# Tuning a minibinder against human ACBD4

The target was the ACB domain of human acyl-CoA-binding domain-containing protein 4.

Target sequence: CQKQFQAAVSVIQNLPKNGSYRPSYEEMLRFYSYYKQATMGPCLVPRPGFWDPIGRYKWDAWNSLGKMSREEAMSAYITEMKLVAQKVID

Starting minibinder: SSEFDKAADRAVRRFRRKLRRKARRLLRKARRTGMSEEEAMRRIKALTAKEGKKRVKKFKKHVKSKAQLERLQDKAGKVMFKVILRFEDLLNQ

Computed backbone of the complex, before any changes:
């Protein structure tokens, strides 16, 4: 799980901006949320102010995962990456 | 509550138009001066934050509850987010 998670993170983080595939905003937020949950655990930091809308949407996505375990978050990230990779192949 | 939301929506629409105009001006400047993507993104985030704070402050006299303030902030934040994303897309064309 850890090795697969690290590989999936590397793939997503190294996607070219102008490549044939570009994850949707919703997909990117899911990747972010699972990454934060897997690496830092449940969201315990305060919500950013409204003047930081990108930060707010990221926080909301992470906070929505509640008490999801580290291992569950890693699995969710890997699953999401596989679904997204399937769309690129199709 | 409904009256507040209608007034907030009108104010947010005006805010969106003004912010989009300022964002286009910044984009043209960034292209003309060869500004790095990092600097341009920093500037659009700062611009939207400044304008959003001013807009909420100006409309705050109509706010009677914490819930109304949060709704106003959420409406403004959505506009700011979309402007930043559009700016980033155009910057990378």
């Amino acid at each position: 799980c850890q090795k697969q998670f690290q590989a999936a993170v590397s793939v997503i983080q190294n996607l070219p901006k102008n490549g044939s595939y570009r994850p949707s905003y919703e997909e990117m937020l899911r990747f972010y949320s699972y990454y934060k949950q897997a690496t830092m655990g449940p969201c315990l930091v305060p919500r950013p102010g409204f003047w930081d809308p990108i930060g707010r949407y990221k926080w909301d996505a992470w906070n929505s995962l509640g008490k999801m375990s580290r291992e569950e978050a890693m699995s969710a990230y890997i699953t999401e990456m596989k679904l997204v990779a399937q769309k690129v192949i199709d | 509550s409904s009256e507040f939301d209608k007034a907030a929506d009108r104010a947010v629409r005006r805010f969106r138009r003004k912010l989009r105009r300022k964002a286009r001006r910044l984009l043209r400047k960034a292209r003309r001066t060869g500004m790095s993507e990092e600097e341009a993104m920093r500037r659009i985030k700062a611009l939207t934050a400044k304008e959003g704070k001013k807009r909420v402050k100006k409309f705050k006299k109509h706010v009677k509850s914490k819930a109304q303030l949060e709704r106003l902030q959420d409406k403004a934040g959505k506009v700011m987010f979309k402007v930043i994303l559009r700016f980033e897309d155009l910057l990378n064309q």

However plausible they seem, all structures and binding effects here were computed, not measured.

## Mutant 1

The binder substitutions p.Asp74Gln + p.Phe81Lys were predicted to impair binding severely. In the starting design, the first parent, these helix 3 residues had different jobs: Asp74 formed a salt bridge with target Arg56, while Phe81 lay against target Tyr25, Pro53, Ile54 and Tyr57. The mutant could not be placed reliably. Losing an ion pair and putting a charge on a hydrophobic patch could each have contributed.

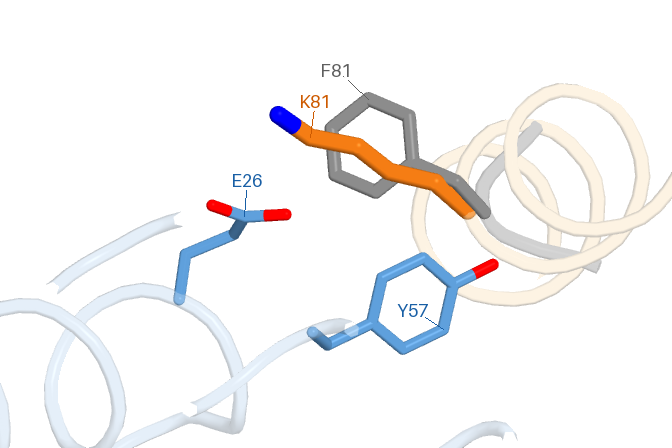
The p.Phe81Lys site with target Glu26 and Tyr57, old binder overlaid on the new pose (old side chain gray, new orange, target residues blue). In every panel, a dashed line is a polar contact in that particular model; a bond that most other predictions lack is treated as absent in the text.

## Mutant 2

Near the end of helix 3, p.Asn92Glu was predicted to be neutral and was not kept. Asn92 had grazed target Lys17, whereas glutamate paired with target Arg22. Binder Ile84 meanwhile lost contact with target Ile54, perhaps offsetting the new salt bridge.

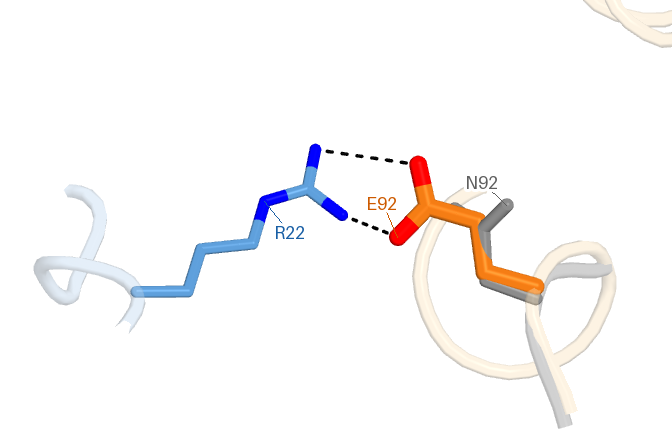
The p.Asn92Glu substitution with target Arg22.

## Mutant 3

With p.Ala49Leu + p.Lys53Phe in helix 2, the design was a poorer predicted binder. The parent's Lys53 rested against target Trp51, which Ala49 only brushed. Two bulky replacements may have crowded that ring, but the modelled complex was too uncertain to tell.

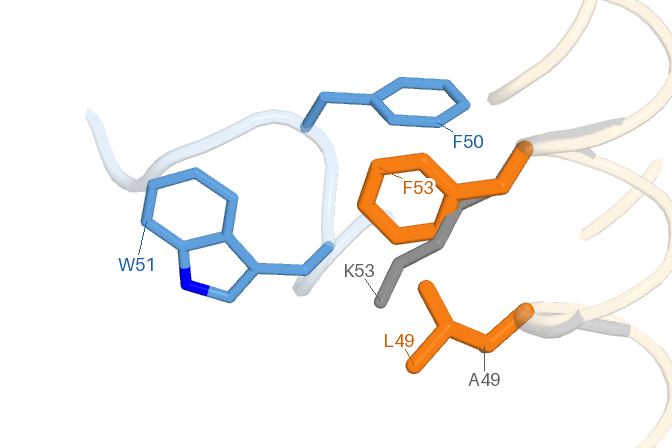
The p.Ala49Leu + p.Lys53Phe pair with target Phe50 and Trp51, old binder superimposed on the new pose.

## Mutant 4

Combining p.Lys45Val + p.Met80Ile was predicted to be highly deleterious. Lys45 in helix 2 had scarcely reached target Ile54, but Met80 in helix 3 had nestled against target Phe50, Trp51 and Pro53. No dependable arrangement emerged. Branched isoleucine may fit there less well than flexible methionine, although neither change was tested alone.

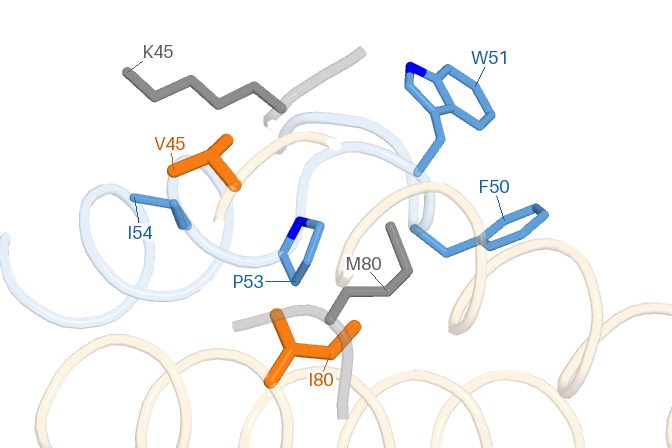
The p.Lys45Val + p.Met80Ile pair with target Phe50, Trp51, Pro53 and Ile54.

## Mutant 5

The pair p.Lys53Leu + p.Phe81Leu was predicted to improve binding, and this mutant became the parent. Binder Leu53 reached both target Phe50 and Trp51, where lysine had met only Trp51. Binder Leu81 gave up target Tyr25 but retained Pro53, Ile54 and Tyr57. Leucine plausibly suits both nonpolar surfaces, and the gain could have come from either.

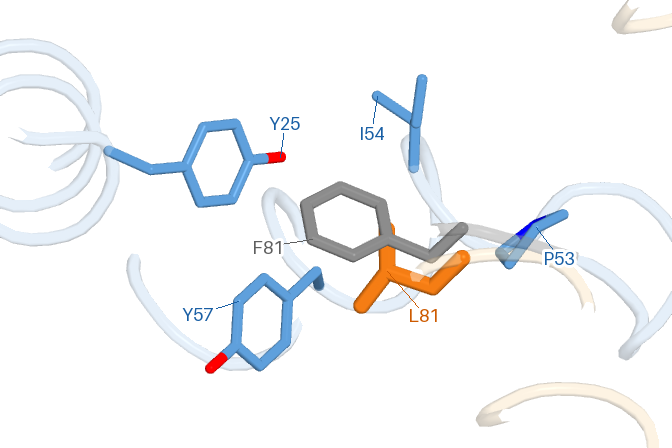
The p.Phe81Leu substitution among target Tyr25, Pro53, Ile54 and Tyr57.

## Mutant 6

In helix 3, p.Ile84His was predicted to diminish binding. The parent's Ile84 lightly touched target Pro53 and Ile54, and histidine settled against Ile54. Other nonpolar contacts appeared, but binder Asp74 lost its salt bridge to target Arg56. That loss, or a polar ring in hydrophobic surroundings, may explain the decline.

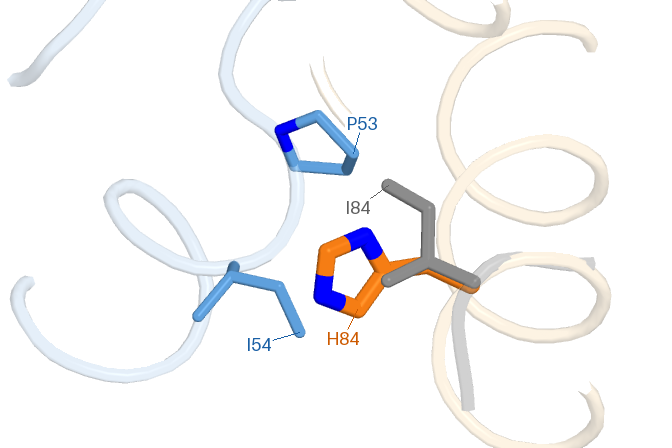
The p.Ile84His substitution beside target Pro53 and Ile54.

## Mutant 7

One residue along, p.Leu85Val gave a poorer predicted binder. Both side chains contacted target Tyr25. Binder Leu81 gained Tyr25 and binder Asp89 paired with target Arg22, while binder Met80 left target Phe50. The shorter valine may have shifted the helix unfavorably.

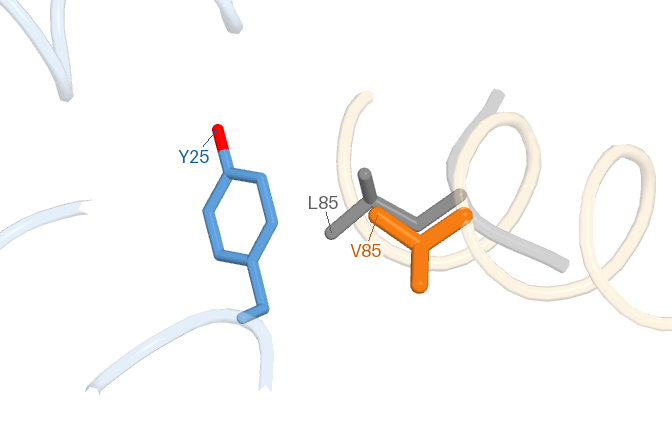
The p.Leu85Val substitution with target Tyr25.

## Mutant 8

Together, p.Leu53Lys + p.Gln73Glu were predicted to be harmless, with no gain to carry forward. The restored lysine kept target Trp51 but lost Phe50, which binder residue 73 in helix 3 touched either way. Salt bridges from binder Glu37 and Asp74 to target Lys17 and Arg56, respectively, disappeared. The tie hinted that Leu53 was dispensable, unless Glu73 compensated.

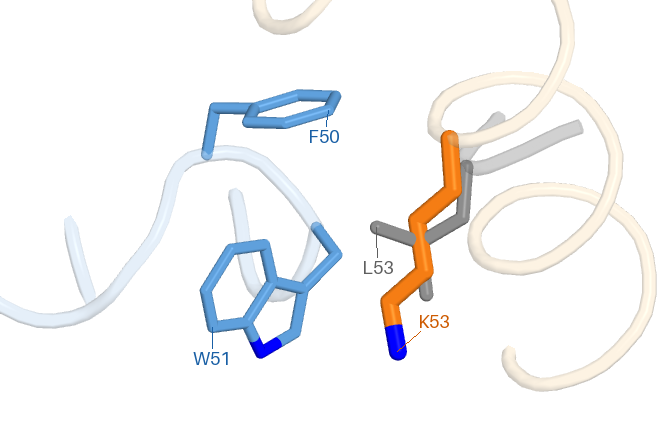
The p.Leu53Lys substitution beside target Phe50 and Trp51.

## Mutant 9

The substitution p.Leu85Phe was predicted to be harmful. Like leucine, phenylalanine leaned on target Tyr25. New contacts formed with target Trp51 and Tyr57, but binder Asp74 lost its bridge to target Arg56, and binder Met80 again left target Phe50. With both a smaller and a larger residue faring worse, leucine's shape seemed to matter.

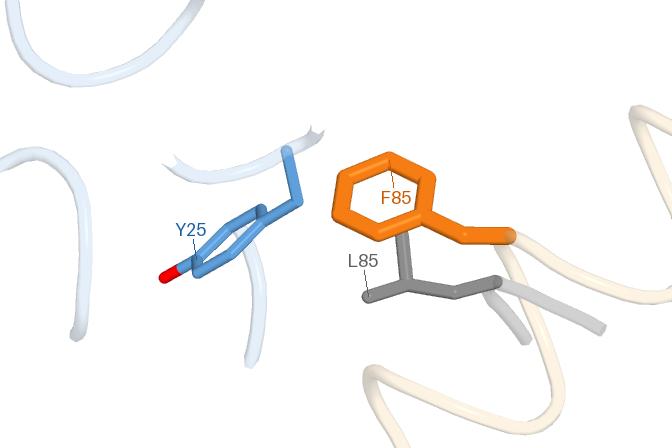
The p.Leu85Phe substitution with target Tyr25.

## Mutant 10

Back in helix 2, p.Ala49Leu + p.Gly52Phe was predicted to diminish binding sharply. The parent's Ala49 and Gly52 just skimmed target Trp51 and Phe50, respectively, and the mutant found no convincing placement. These small residues probably left room for the target's rings.

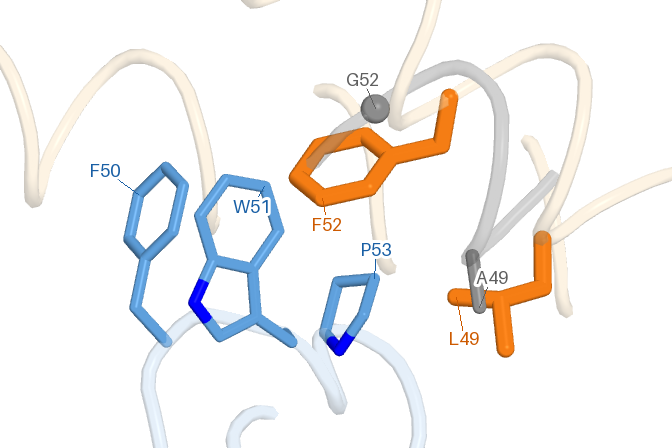
The p.Ala49Leu + p.Gly52Phe pair with target Phe50, Trp51 and Pro53.

## Mutant 11

Introducing two tryptophans, p.Val56Trp + p.Leu85Trp, produced a much poorer predicted binder. Val56 in helix 2 had supported target Phe50, and Leu85 had met target Tyr25. The new binding geometry was uncertain, but either indole ring may have been too large for its site.

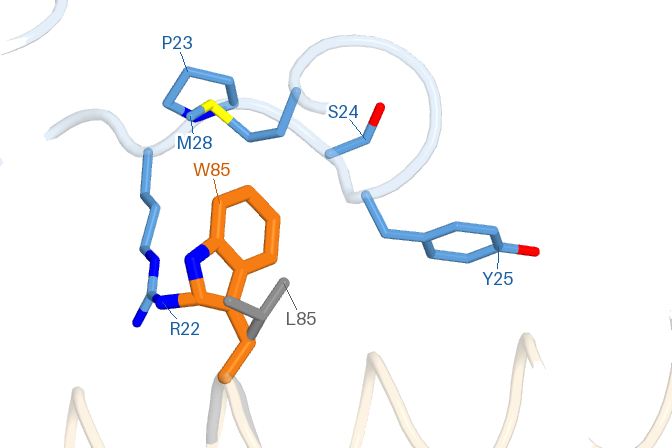
The p.Leu85Trp site with target Arg22, Tyr25 and Met28, old binder overlaid on the new pose.

## Mutant 12

In helix 3, p.Gly77Ser + p.Glu88Gln was predicted to boost binding, and both changes entered the parent. Gly77 had only brushed target Phe50 and Pro53. Serine sat against Phe50 and hydrogen-bonded to its backbone, although binder Met80 lost contact with that residue. Binder position 88 had no persistent target contact before or after, making serine the likelier, though unproven, contributor.

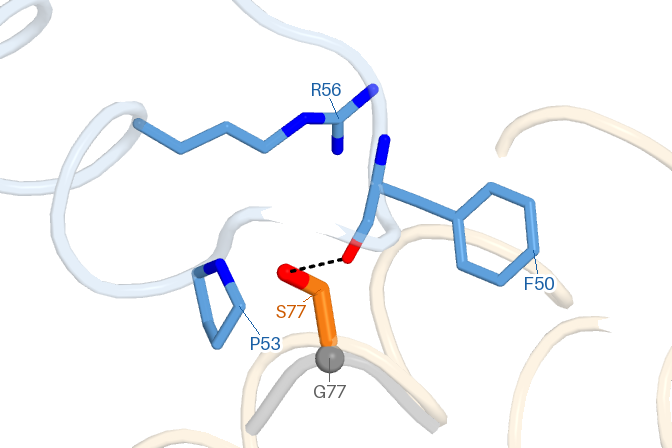
The p.Gly77Ser substitution with target Phe50, Pro53 and Arg56.

## Mutant 13

The conservative p.Asp74Glu was predicted to be slightly beneficial and was carried forward. In this parent, Asp74 made only marginal contact with target Arg47 and Arg56, whereas glutamate formed salt bridges with both. Its extra methylene presumably brought the negative charge within reach.

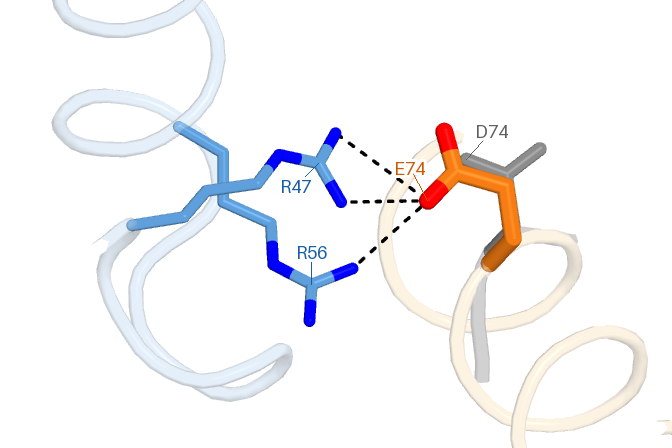
The p.Asp74Glu substitution with target Arg47 and Arg56.

## Mutant 14

On the new parent, p.Ile84Phe was predicted to impair binding. Isoleucine had covered target Pro53 and Ile54, but phenylalanine held only Ile54, which binder Leu81 no longer reached. Contacts gained with target Arg22, Tyr25 and Tyr57 apparently did not make up for the disturbed hydrophobic fit.

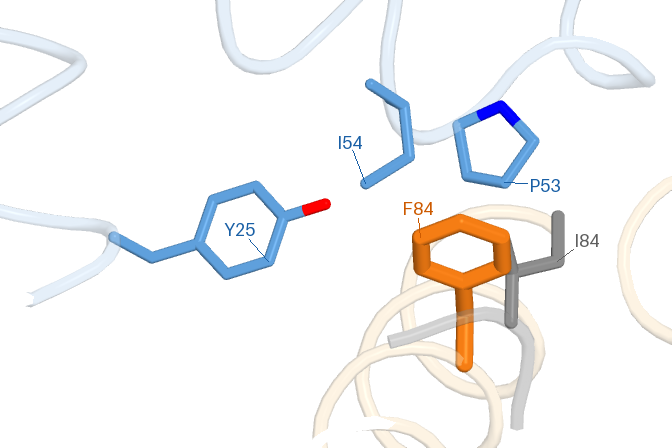
The p.Ile84Phe substitution among target Tyr25, Pro53 and Ile54.

## Mutant 15

Shortening a side chain with p.Leu81Val was predicted to be very harmful. Valine still met target Pro53, Ile54 and Tyr57. Despite new salt bridges elsewhere, binder Ser77 lost its hydrogen bond to target Phe50, and binder Ile84 lost target Pro53. Valine, which branches close to the backbone, may have reached the same partners only by displacing the helix.

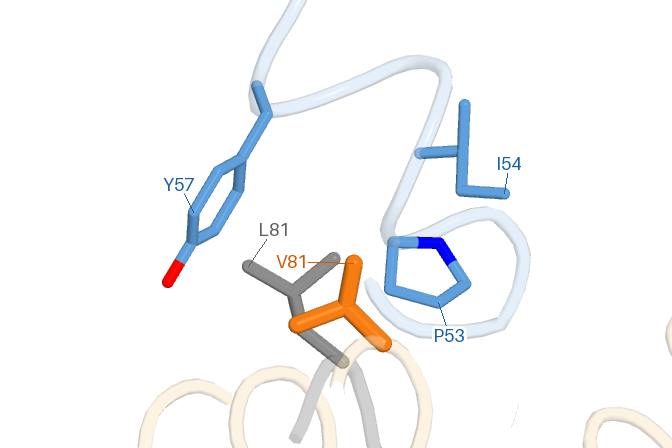
The p.Leu81Val substitution with target Pro53, Ile54 and Tyr57.

## Mutant 16

The mutant carrying p.Glu74Gln + p.Met80Trp was a far poorer predicted binder. In the parent, Glu74 bridged target Arg47 and Arg56, while Met80 lay against target Trp51 and Pro53. No trustworthy complex resulted, leaving lost charge and added bulk as possible causes.

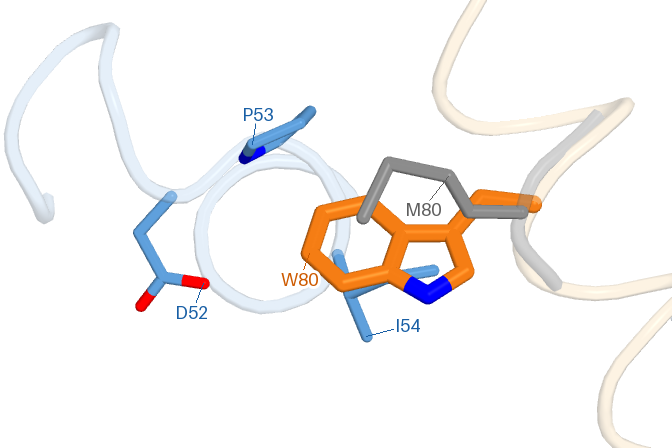
The p.Met80Trp site with target Asp52, Pro53 and Ile54, old binder superimposed on the new pose.

## Mutant 17

Pairing p.Glu74Tyr + p.Ser77Asp was predicted to be strongly deleterious. Tyrosine removed the charge that had engaged target Arg47 and Arg56. Aspartate replaced the serine bonded to the backbone of target Phe50, and its carboxylate cannot donate a hydrogen bond as a hydroxyl can. Either could have mattered, but the mutant's position on the target remained unresolved.

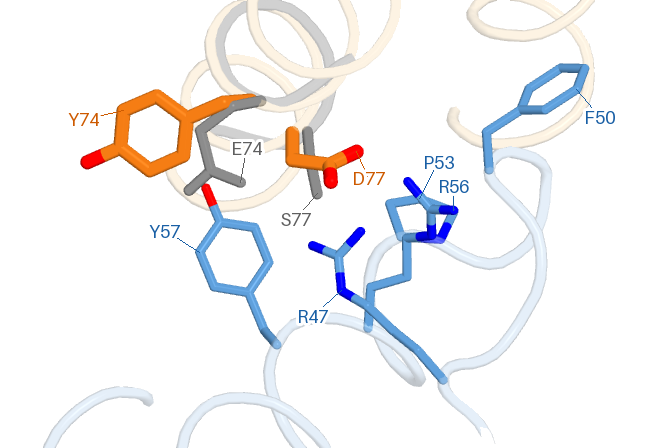
The p.Glu74Tyr + p.Ser77Asp pair with target Arg47, Phe50 and Arg56, old binder overlaid on the new pose.

## Mutant 18

On its own, p.Gly52Met was predicted to impair binding greatly. Glycine had hardly touched target Phe50, while methionine engaged both Phe50 and Trp51. However, binder Leu53, Val56 and Ile84 lost target Trp51, Phe50 and Pro53, respectively. As suspected with phenylalanine here, added bulk seemed to take up space the target needed.

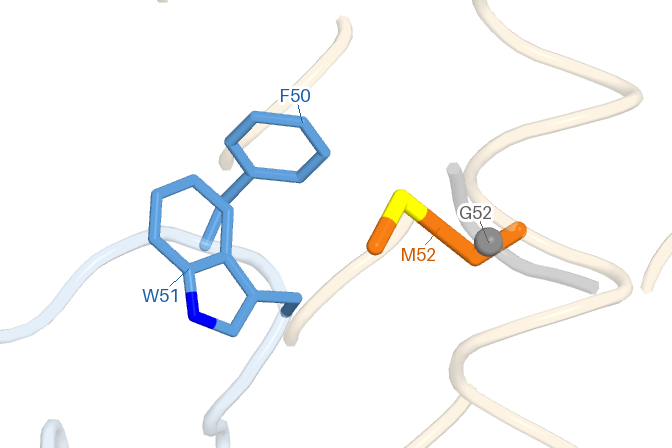
The p.Gly52Met substitution beside target Phe50 and Trp51.

## The resulting design

Mutant 13 was the best overall, carrying p.Lys53Leu + p.Asp74Glu + p.Gly77Ser + p.Phe81Leu + p.Glu88Gln. It was a far better predicted binder than the starting design, with an interface modelled at moderate confidence.

Final sequence: SSEFDKAADRAVRRFRRKLRRKARRLLRKARRTGMSEEEAMRRIKALTAKEGLKRVKKFKKHVKSKAQLERLQEKASKVMLKVILRFQDLLNQ

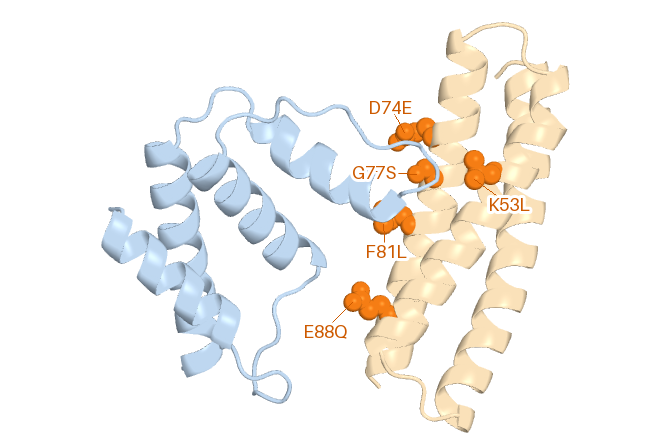
The final complex, with the target pale blue, the binder pale orange and side chains that differ from the start as orange spheres.

## What this target wants

The predictions favored a closely fitted, largely aliphatic surface around target Phe50, Trp51, Pro53 and Ile54. Binder Leu53, Val56 and Gln73 surrounded Phe50, while flexible Met80 met Trp51 and Pro53. Binder Leu81 and Ile84 covered Pro53 and Ile54, with Leu81 also reaching target Tyr57 and Leu85 meeting target Tyr25.

The favored polar residues on the binder were glutamate at 74, long enough to pair with target Arg47 and Arg56, and probably serine at 77, a small hydrogen-bonding partner for the backbone of target Phe50. Extra salt bridges to target Lys17 or Arg22 were not enough to improve predicted binding.

The predictions argued against bulk at binder position 52 and possibly 49, valine at 81 or 85, and aromatic rings at 84 or 85. Replacing binder Val56 or Met80, or removing the charge at 74, also fared badly, though only in double mutants. Above all, they favored side chains that fitted without costing their neighbors' contacts.